# Side chains at the interface of a Rad52/22 minibinder

The target was a Rad52/22 double-strand break repair protein from unclassified Chloroflexota.

Target sequence: MDQHQLLERLTEPFPFPQVNWKPRTISGDGTRALAVAYIDARDVAERLDSVVGPANWAVDHKDVGGQMLTGIGLRHPETGEWVWKWDTGLIGREGDEAMSVKGNLSDGLKRAAVLWGVGRYLYRLPKSWVGYDNQKKRLTETPALPRWALPYGEAKAATSPDRGRPDSRSAPKVEIAQKAA

Starting minibinder: MEEFFRRAREARDEEDVDEIVALKEYFVANVEKFTKADIAEFAEIVDQWWGQFGLGPNAGILREDQ

Folding the sequences together gives this model.
Amino acid sequence: MDQHQLLERLTEPFPFPQVNWKPRTISGDGTRALAVAYIDARDVAERLDSVVGPANWAVDHKDVGGQMLTGIGLRHPETGEWVWKWDTGLIGREGDEAMSVKGNLSDGLKRAAVLWGVGRYLYRLPKSWVGYDNQKKRLTETPALPRWALPYGEAKAATSPDRGRPDSRSAPKVEIAQKAA
Amino acid sequence: MEEFFRRAREARDEEDVDEIVALKEYFVANVEKFTKADIAEFAEIVDQWWGQFGLGPNAGILREDQ
């Protein structure tokens, strides 16, 4: 698999049930909420493991002007050279801030993964207001996703006609290499 | 530098992932052009951008008065 094919697989939408939702903004009467989609750091790691292989990606950190940057490196499948993309992260500080470092590192992984296209499509989703249970502080329904935000198999099942679609995500011809994990 | 931060604030306000990614890549490639104050300001804008999606230090749940 060449690097272009790996990058296309990294950008693929996640299966609809794997995408998590949480409230961001609650309506004044507490019956609806603006829902935001997210994936966990484990979802990022699993995507990287399956697409590039567990020995072919790495995480690192560096201090730049008092800010700790989180980087993800991918090993080029043909040359073996490592390419790094670095995201601005929160500053780790001694003392009380050391206790928050775990949260910052998890967020750093998810943020840096967006630089490689993993989950980036989630930040292009249209805003969805759905039912909200103000007592339990939970969404009571899951937003529908547009067709472009579904994996090829799910999008095919959701649509019967052909479409001239813009495509900032992976092409429909996703390789099933079986060796990605 | 004035243009960089204008774009960064606009990307935050418009929730533009493609622009914020481009600005992050420019920042890493040009870090020597940024003062420590510039770096801290950009990091804050990036954290505000993420907070709009419920991540990071600015992830609080908001309430409309509707």
């Amino acid at each position: 698999m060449d690097q272009h094919q790996l990058l296309e697989r990294l950008t693929e939408p996640f299966p609809f049930p794997q995408v998590n939702w949480k409230p961001r903004t609650i309506s004044g009467d507490g019956t609806r909420a603006l829902a935001v989609a997210y994936i966990d750091a484990r979802d990022v790691a699993e995507r990287l493991d399956s697409v590039v292989g567990p020995a072919n990606w790495a995480v690192d950190h560096k201090d730049v002007g008092g800010q700790m940057l989180t980087g993800i490196g991918l090993r080029h499948p043909e040359t073996g050279e490592w390419v790094w993309k670095w995201d601005t992260g929160l500053i780790g500080r001694e003392g009380d801030e050391a206790m928050s470092v775990k949260g910052n590192l998890s967020d750093g992984l998810k943020r840096a993964a967006v630089l490689w296209g993993v989950g980036r499509y989630l930040y292009r989703l249209p805003k969805s207001w759905v039912g909200y249970d103000n007592q339990k502080k939970r969404l009571t329904e899951t937003p529908a996703l547009p067709r472009w935000a579904l994996p090829y198999g799910e999008a095919k099942a959701a649509t019967s006609p052909d479409r001239g679609r813009p495509d900032s995500r992976s092409a429909p011809k996703v390789e099933i290499a079986q060796k990605a994990a | 530098m004035e243009e960089f931060f204008r774009r960064a604030r606009e990307a935050r306000d418009e929730e533009d992932v493609d622009e914020i990614v481009a600005l992050k890549e420019y920042f890493v490639a040009n870090v020597e052009k940024f003062t420590k104050a510039d770096i801290a300001e950009f990091a804050e804008i990036v954290d505000q951008w993420w907070g709009q999606f419920g991540l990071g230090p600015n992830a609080g749940i908001l309430r409309e008065d509707q």

All structures and outcomes described here were predicted by computation, and none was measured experimentally.

## Helix 2 and the C-terminal tail

The first candidate, V21A in binder helix 2, was predicted to be neutral. Valine had rested against target L115 and R120, which the shorter alanine only grazed, so close packing here appeared dispensable. The starting design remained the parent sequence.

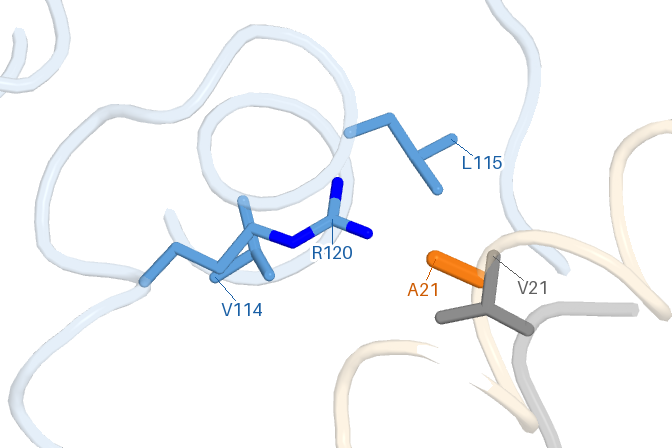
V21A beside target V114, L115 and R120, with the old side chain gray, the new one orange and target residues blue. These views use one predicted model apiece and draw its polar contacts as dashes; the description keeps to bonds found in a majority of the models.

I61Y, in the binder's tail, left the modelled interaction about the same. Isoleucine had packed against target I26, whereas tyrosine found no lasting partner, and binder L62 lost its backbone hydrogen bonds to target R24 and I26. New packing between binder F53 and target V36 may have compensated. The mutation was not retained.

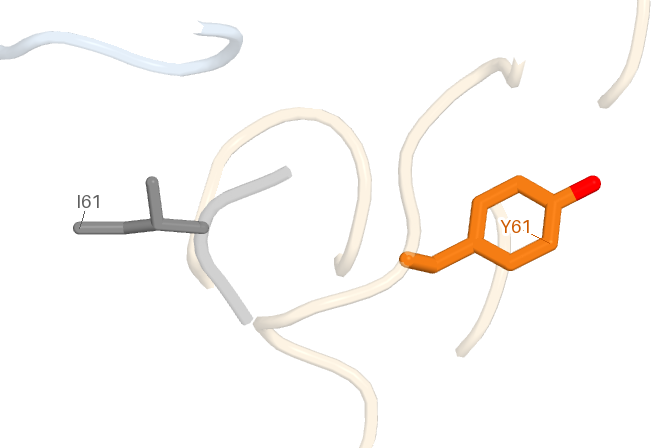
I61Y, with the old binder laid onto the new pose and no target residue near enough to draw.

## Helix 3

The K36Y candidate underperformed in silico by a wide margin and was discarded. The binder's lysine had only brushed target G65, while tyrosine packed against it. This added contact did not explain the result, although a rigid ring may fit the site less easily than a flexible, charged chain.

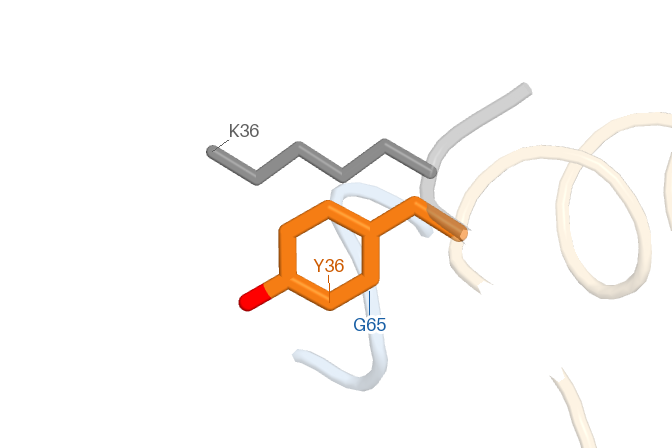
K36Y next to target G65.

I39N made little difference to the calculation. Isoleucine had lain against target V64, G65 and Q67; asparagine instead hydrogen-bonded to the G65 backbone, and binder V46 gained packing on target G89. Polar bonding apparently could substitute for nonpolar contact here, but the parent sequence was kept.

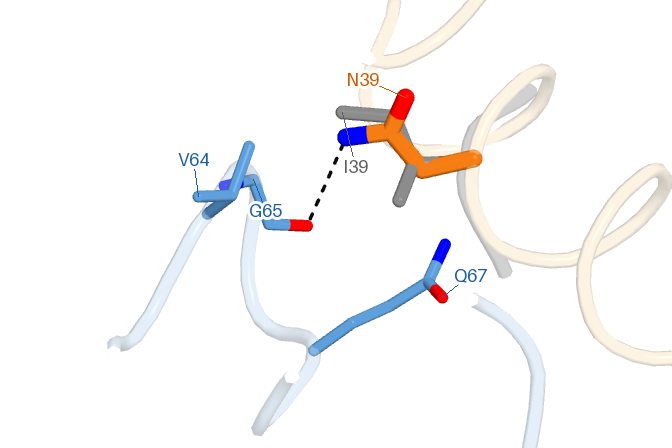
I39N with target V64, G65 and Q67.

With W50V, the modelled interaction got weaker. The broad tryptophan ring had spanned target R111, V114 and Y123, whereas valine reached only R111. Binder D47 also lost its salt bridge to R111, and binder G56 its hydrogen bond to target D107. Although binder L55 gained packing on target Y38 and Y123, the site seemed to need a large side chain, and tryptophan stayed.

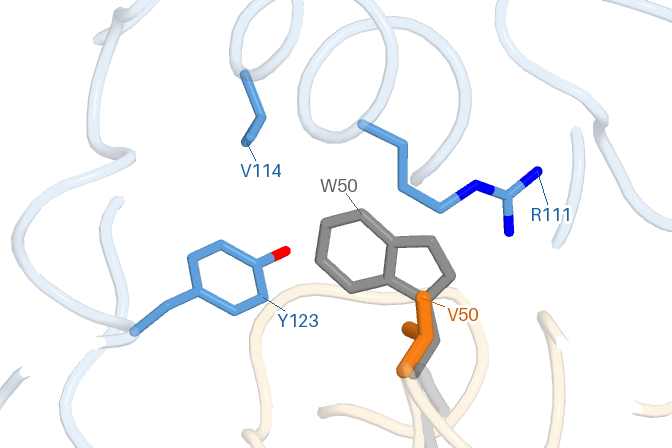
W50V with target R111, V114 and Y123.

## The loop and tail after helix 3

G56S was predicted to be neutral and was set aside. Glycine's backbone had hydrogen-bonded to target D107, which serine scarcely contacted. Gains elsewhere may have offset this, including a hydrogen bond from binder W50 to target D87 and packing of binder L55 against target K110.

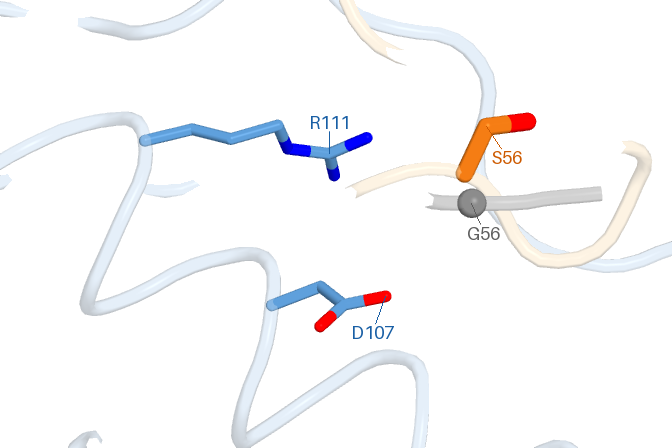
G56S near target D107 and R111.

The R63L candidate performed on a par with the parent sequence in silico and did not replace it. Leucine preserved arginine's packing against target I26 but could not reproduce its hydrogen bond to the target G28 backbone, suggesting that this bond contributed little.

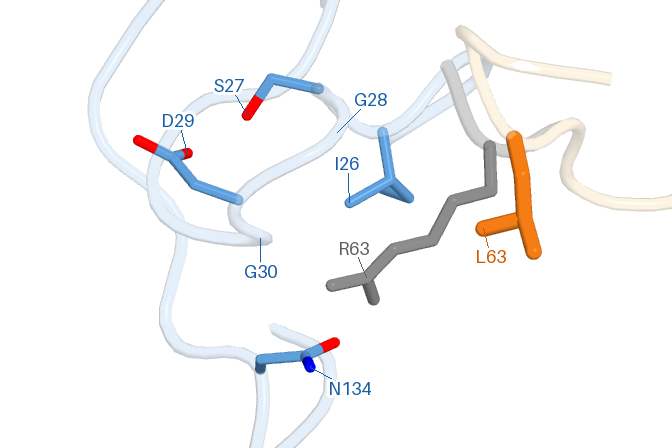
R63L beside target I26, S27, G28 and N134.

L62K was favored by the calculation and became the new parent sequence. Lysine gave up leucine's packing against target T25 but kept the backbone hydrogen bonds to target R24 and I26. Elsewhere, binder F53 packed against target V36, binder I61 met target P23, and binder R63 hydrogen-bonded to the target S27 backbone. Because this position held on through its main chain, the benefit may have come from better seating of its neighbors.

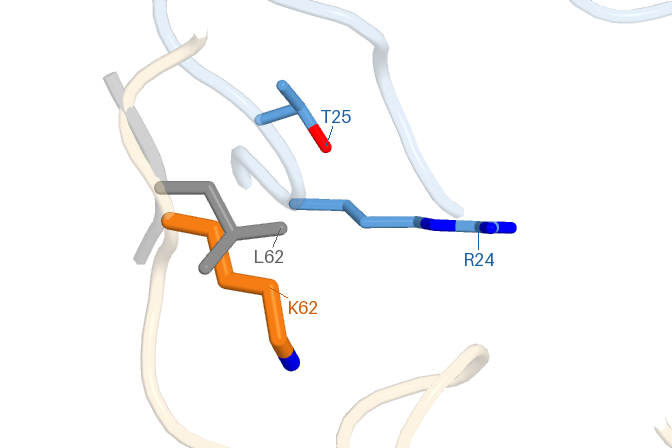
L62K alongside target R24 and T25.

E64D, made on this new parent, brought no clear predicted change and was not kept. The shorter acid retained backbone pairing with target I26 and packing on target W129, while exchanging contact with target S27 for T25. Side-chain length seemed secondary to the main-chain interaction.

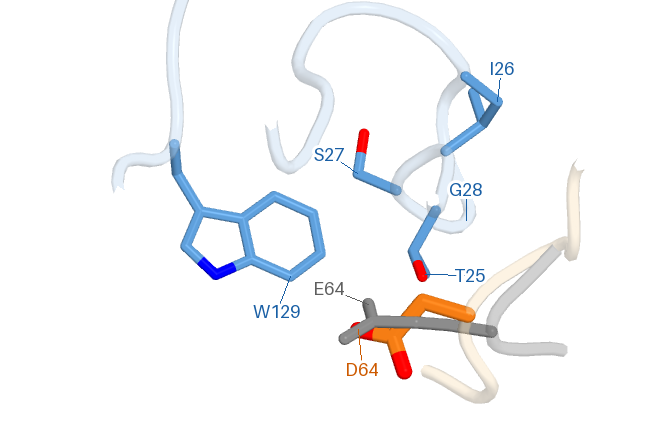
E64D with target T25, I26, S27 and W129.

## Helices 1 and 2 and their connecting loop

E25V, in helix 2, was predicted to be deleterious. Glutamate had formed a salt bridge with target K85, whereas valine made no persistent target contact. The missing bridge need not have been the cause, since a nonpolar, β-branched residue may itself have suited this helical site poorly. Glutamate was retained.

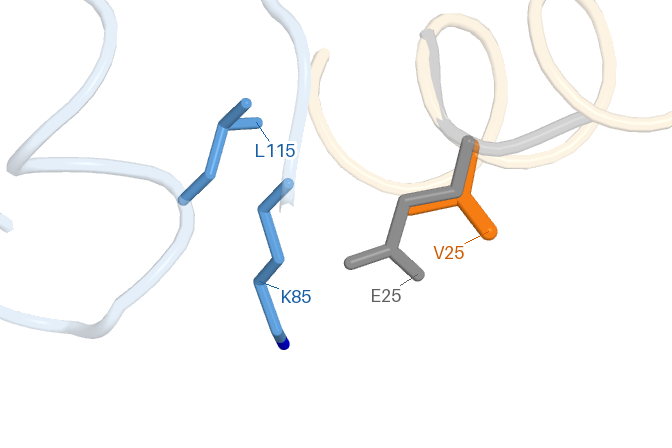
E25V near target K85 and L115.

The calculation disfavored R7H, in helix 1, and it was dropped. Arginine had packed against I176 near the target's C terminus, and histidine packed against target A177 instead. This small shift offered no clear explanation.

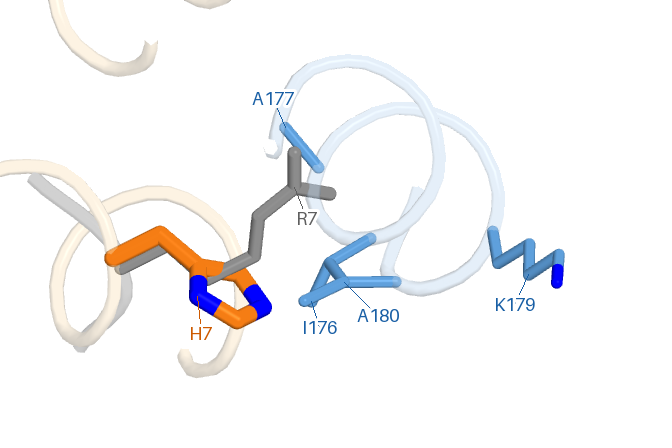
R7H with target I176, A177, K179 and A180.

With K24M, in helix 2, the modelled interaction got stronger. Lysine had formed a salt bridge with target D87; methionine packed against D87, T88 and L115 of the target, and binder L55 gained contact with target R111. Burying a charge costs hydration energy, so a flexible, uncharged chain may have suited this partly nonpolar site better. The candidate carrying both L62K and K24M became the parent sequence.

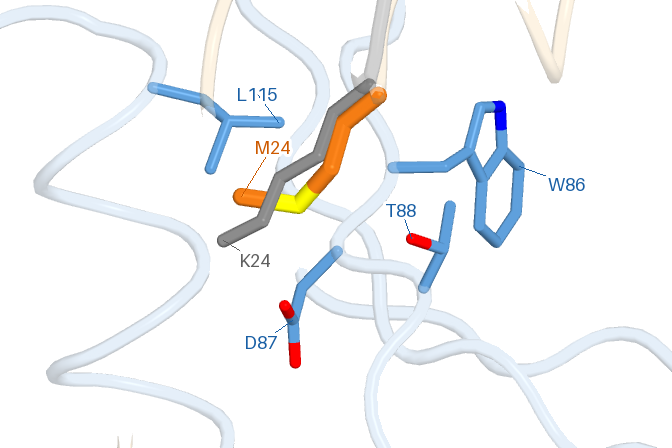
K24M among target W86, D87, T88 and L115.

E15L, in the loop before helix 2, proved neutral in silico and was not adopted. Glutamate's salt bridges to target R24 and K127 gave way to glancing contacts with target Y123 and K127, and binder F53 and I61 lost some packing. The bridges therefore appeared nonessential.

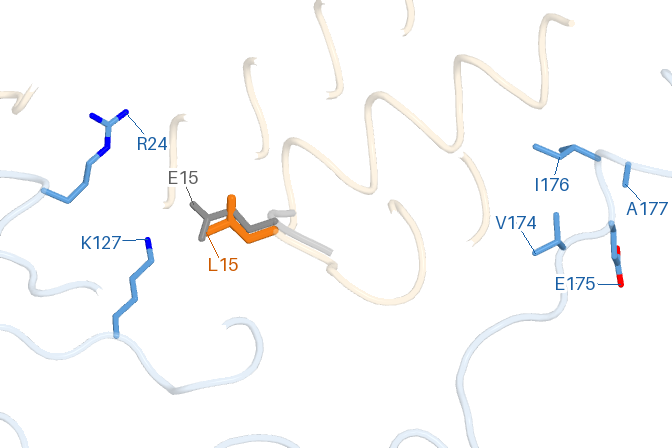
E15L near target R24, K127 and residues V174 to A177.

## The edge of helix 3

E44D left the predicted interaction essentially unchanged. Glutamate had only skimmed target L90, and aspartate similarly skimmed L90 and R93, as expected for a peripheral position. Binder K36 and I39 lost their packing on target G65 without evident cost. The parent sequence stood.

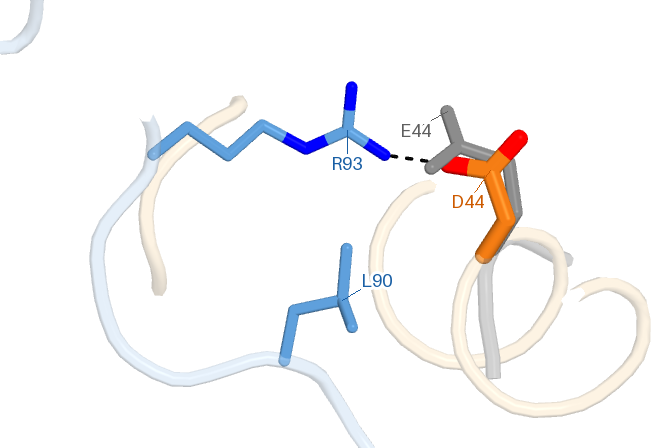
E44D beside target L90 and R93.

## Helix 2 and the loop leading into it

V17D was strongly disfavored by the calculation and was rejected. Valine had packed against target R120 and Y123, whereas aspartate formed salt bridges with target R120 and R124. Contacts also shifted elsewhere: binder M24 left target D87, and binder Q52 lost its backbone hydrogen bond to target R24. The new ion pairs probably could not repay the loss of nonpolar packing and the cost of dehydrating a carboxylate.

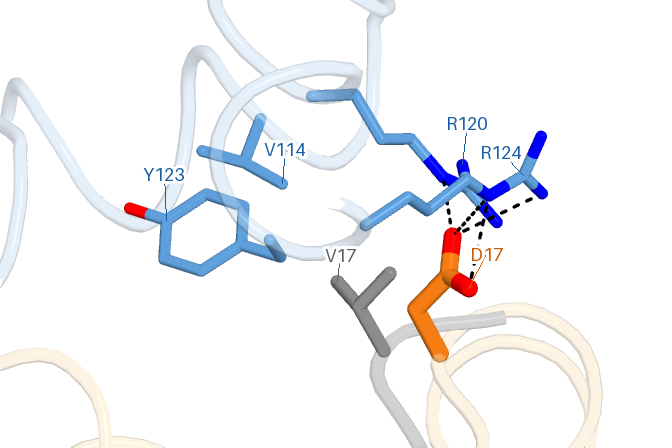
V17D with target V114, R120, Y123 and R124.

The E15N candidate underperformed in silico, so glutamate stayed. Asparagine replaced the salt bridges to target R24 and K127 with a hydrogen bond to the target Y123 backbone. Leucine had lost the same bridges harmlessly, so the accompanying rearrangement was a likelier cause: binder W49 no longer packed against Y123, and binder Q52 lost its bond to target R24.

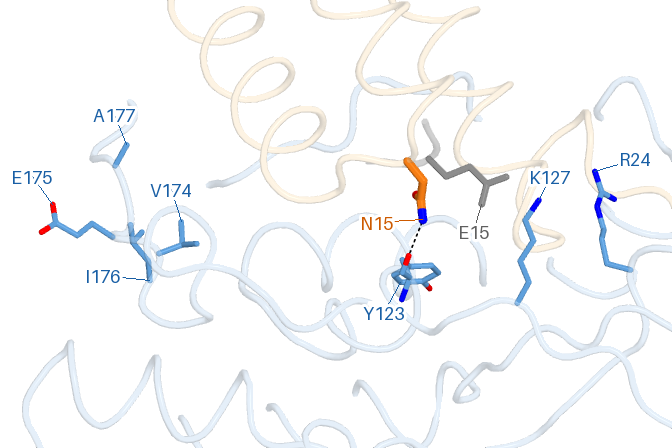
E15N near target R24, Y123 and K127.

V21L was predicted to be neutral and was not carried forward. Leucine kept valine's contacts with target L115 and R120 and also reached V114, but binder D18 lost its salt bridge to R120 and binder M24 its packing on target D87. Together with V21A, this suggested tolerance for nonpolar side chains of different sizes.

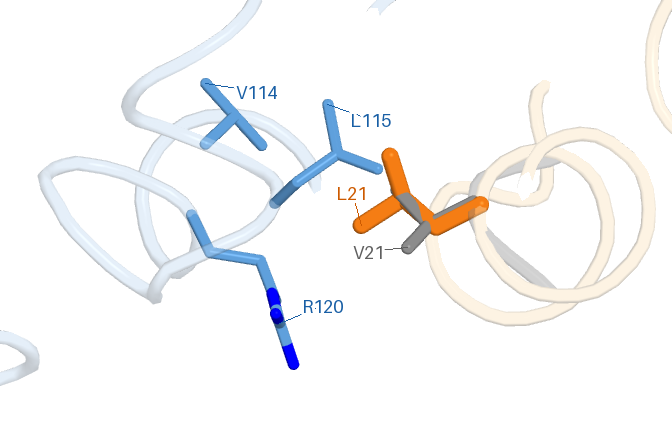
V21L against target V114, L115 and R120.

E25N neither strengthened nor weakened the modelled interaction appreciably, and the parent sequence was kept. Asparagine lost the salt bridge to target K85 and made only faint contact with K85 and L115. The contrast with valine, although tested on an earlier parent, suggested that polarity or shape mattered more here than charge.

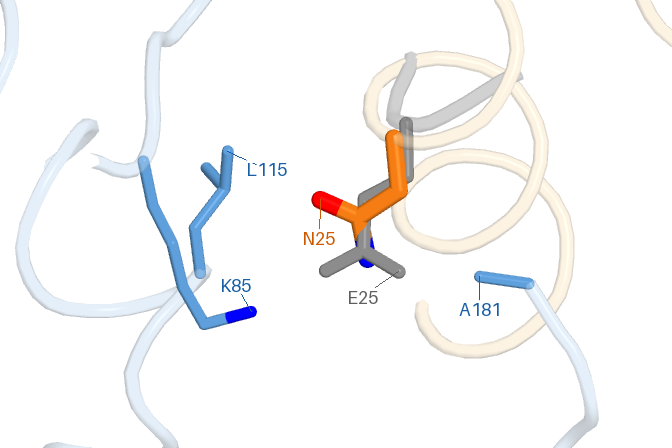
E25N near target K85, L115 and A181.

## What the target asks of a binder

The best design carried K24M and L62K. It outperformed the starting design in silico, and its interface was predicted with confidence.

Final sequence: MEEFFRRAREARDEEDVDEIVALMEYFVANVEKFTKADIAEFAEIVDQWWGQFGLGPNAGIKREDQ

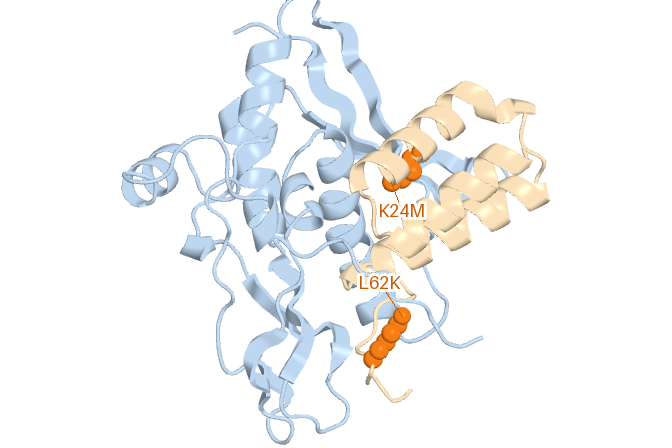
The final complex, with the target pale blue, the binder pale orange and the side chains that differ from the start as orange spheres.

The predictions favored nonpolar packing against the target's helical surface: a large aromatic at binder position 50 across target R111, V114 and Y123, and a compact nonpolar residue at binder position 17 against target R120 and Y123. At binder position 24, they preferred methionine against target D87, T88 and L115 to a salt-bridging lysine. In the tail, binder positions 62 and 64 paired through their backbones with the target strand bearing R24 and I26, and lysine was favored over leucine at 62.

Binder positions 21, 39, 44, 56, 61, 63 and 64 tolerated the mutations tried without predicted gain. Position 25 accepted glutamate or asparagine, and position 15 glutamate or leucine. The calculation argued most strongly against aspartate at 17 and tyrosine at 36, and also against valine at 25 or 50, histidine at 7 and asparagine at 15. Although the target offered many charged partners, adding salt bridges was not a dependable route to stronger predicted binding.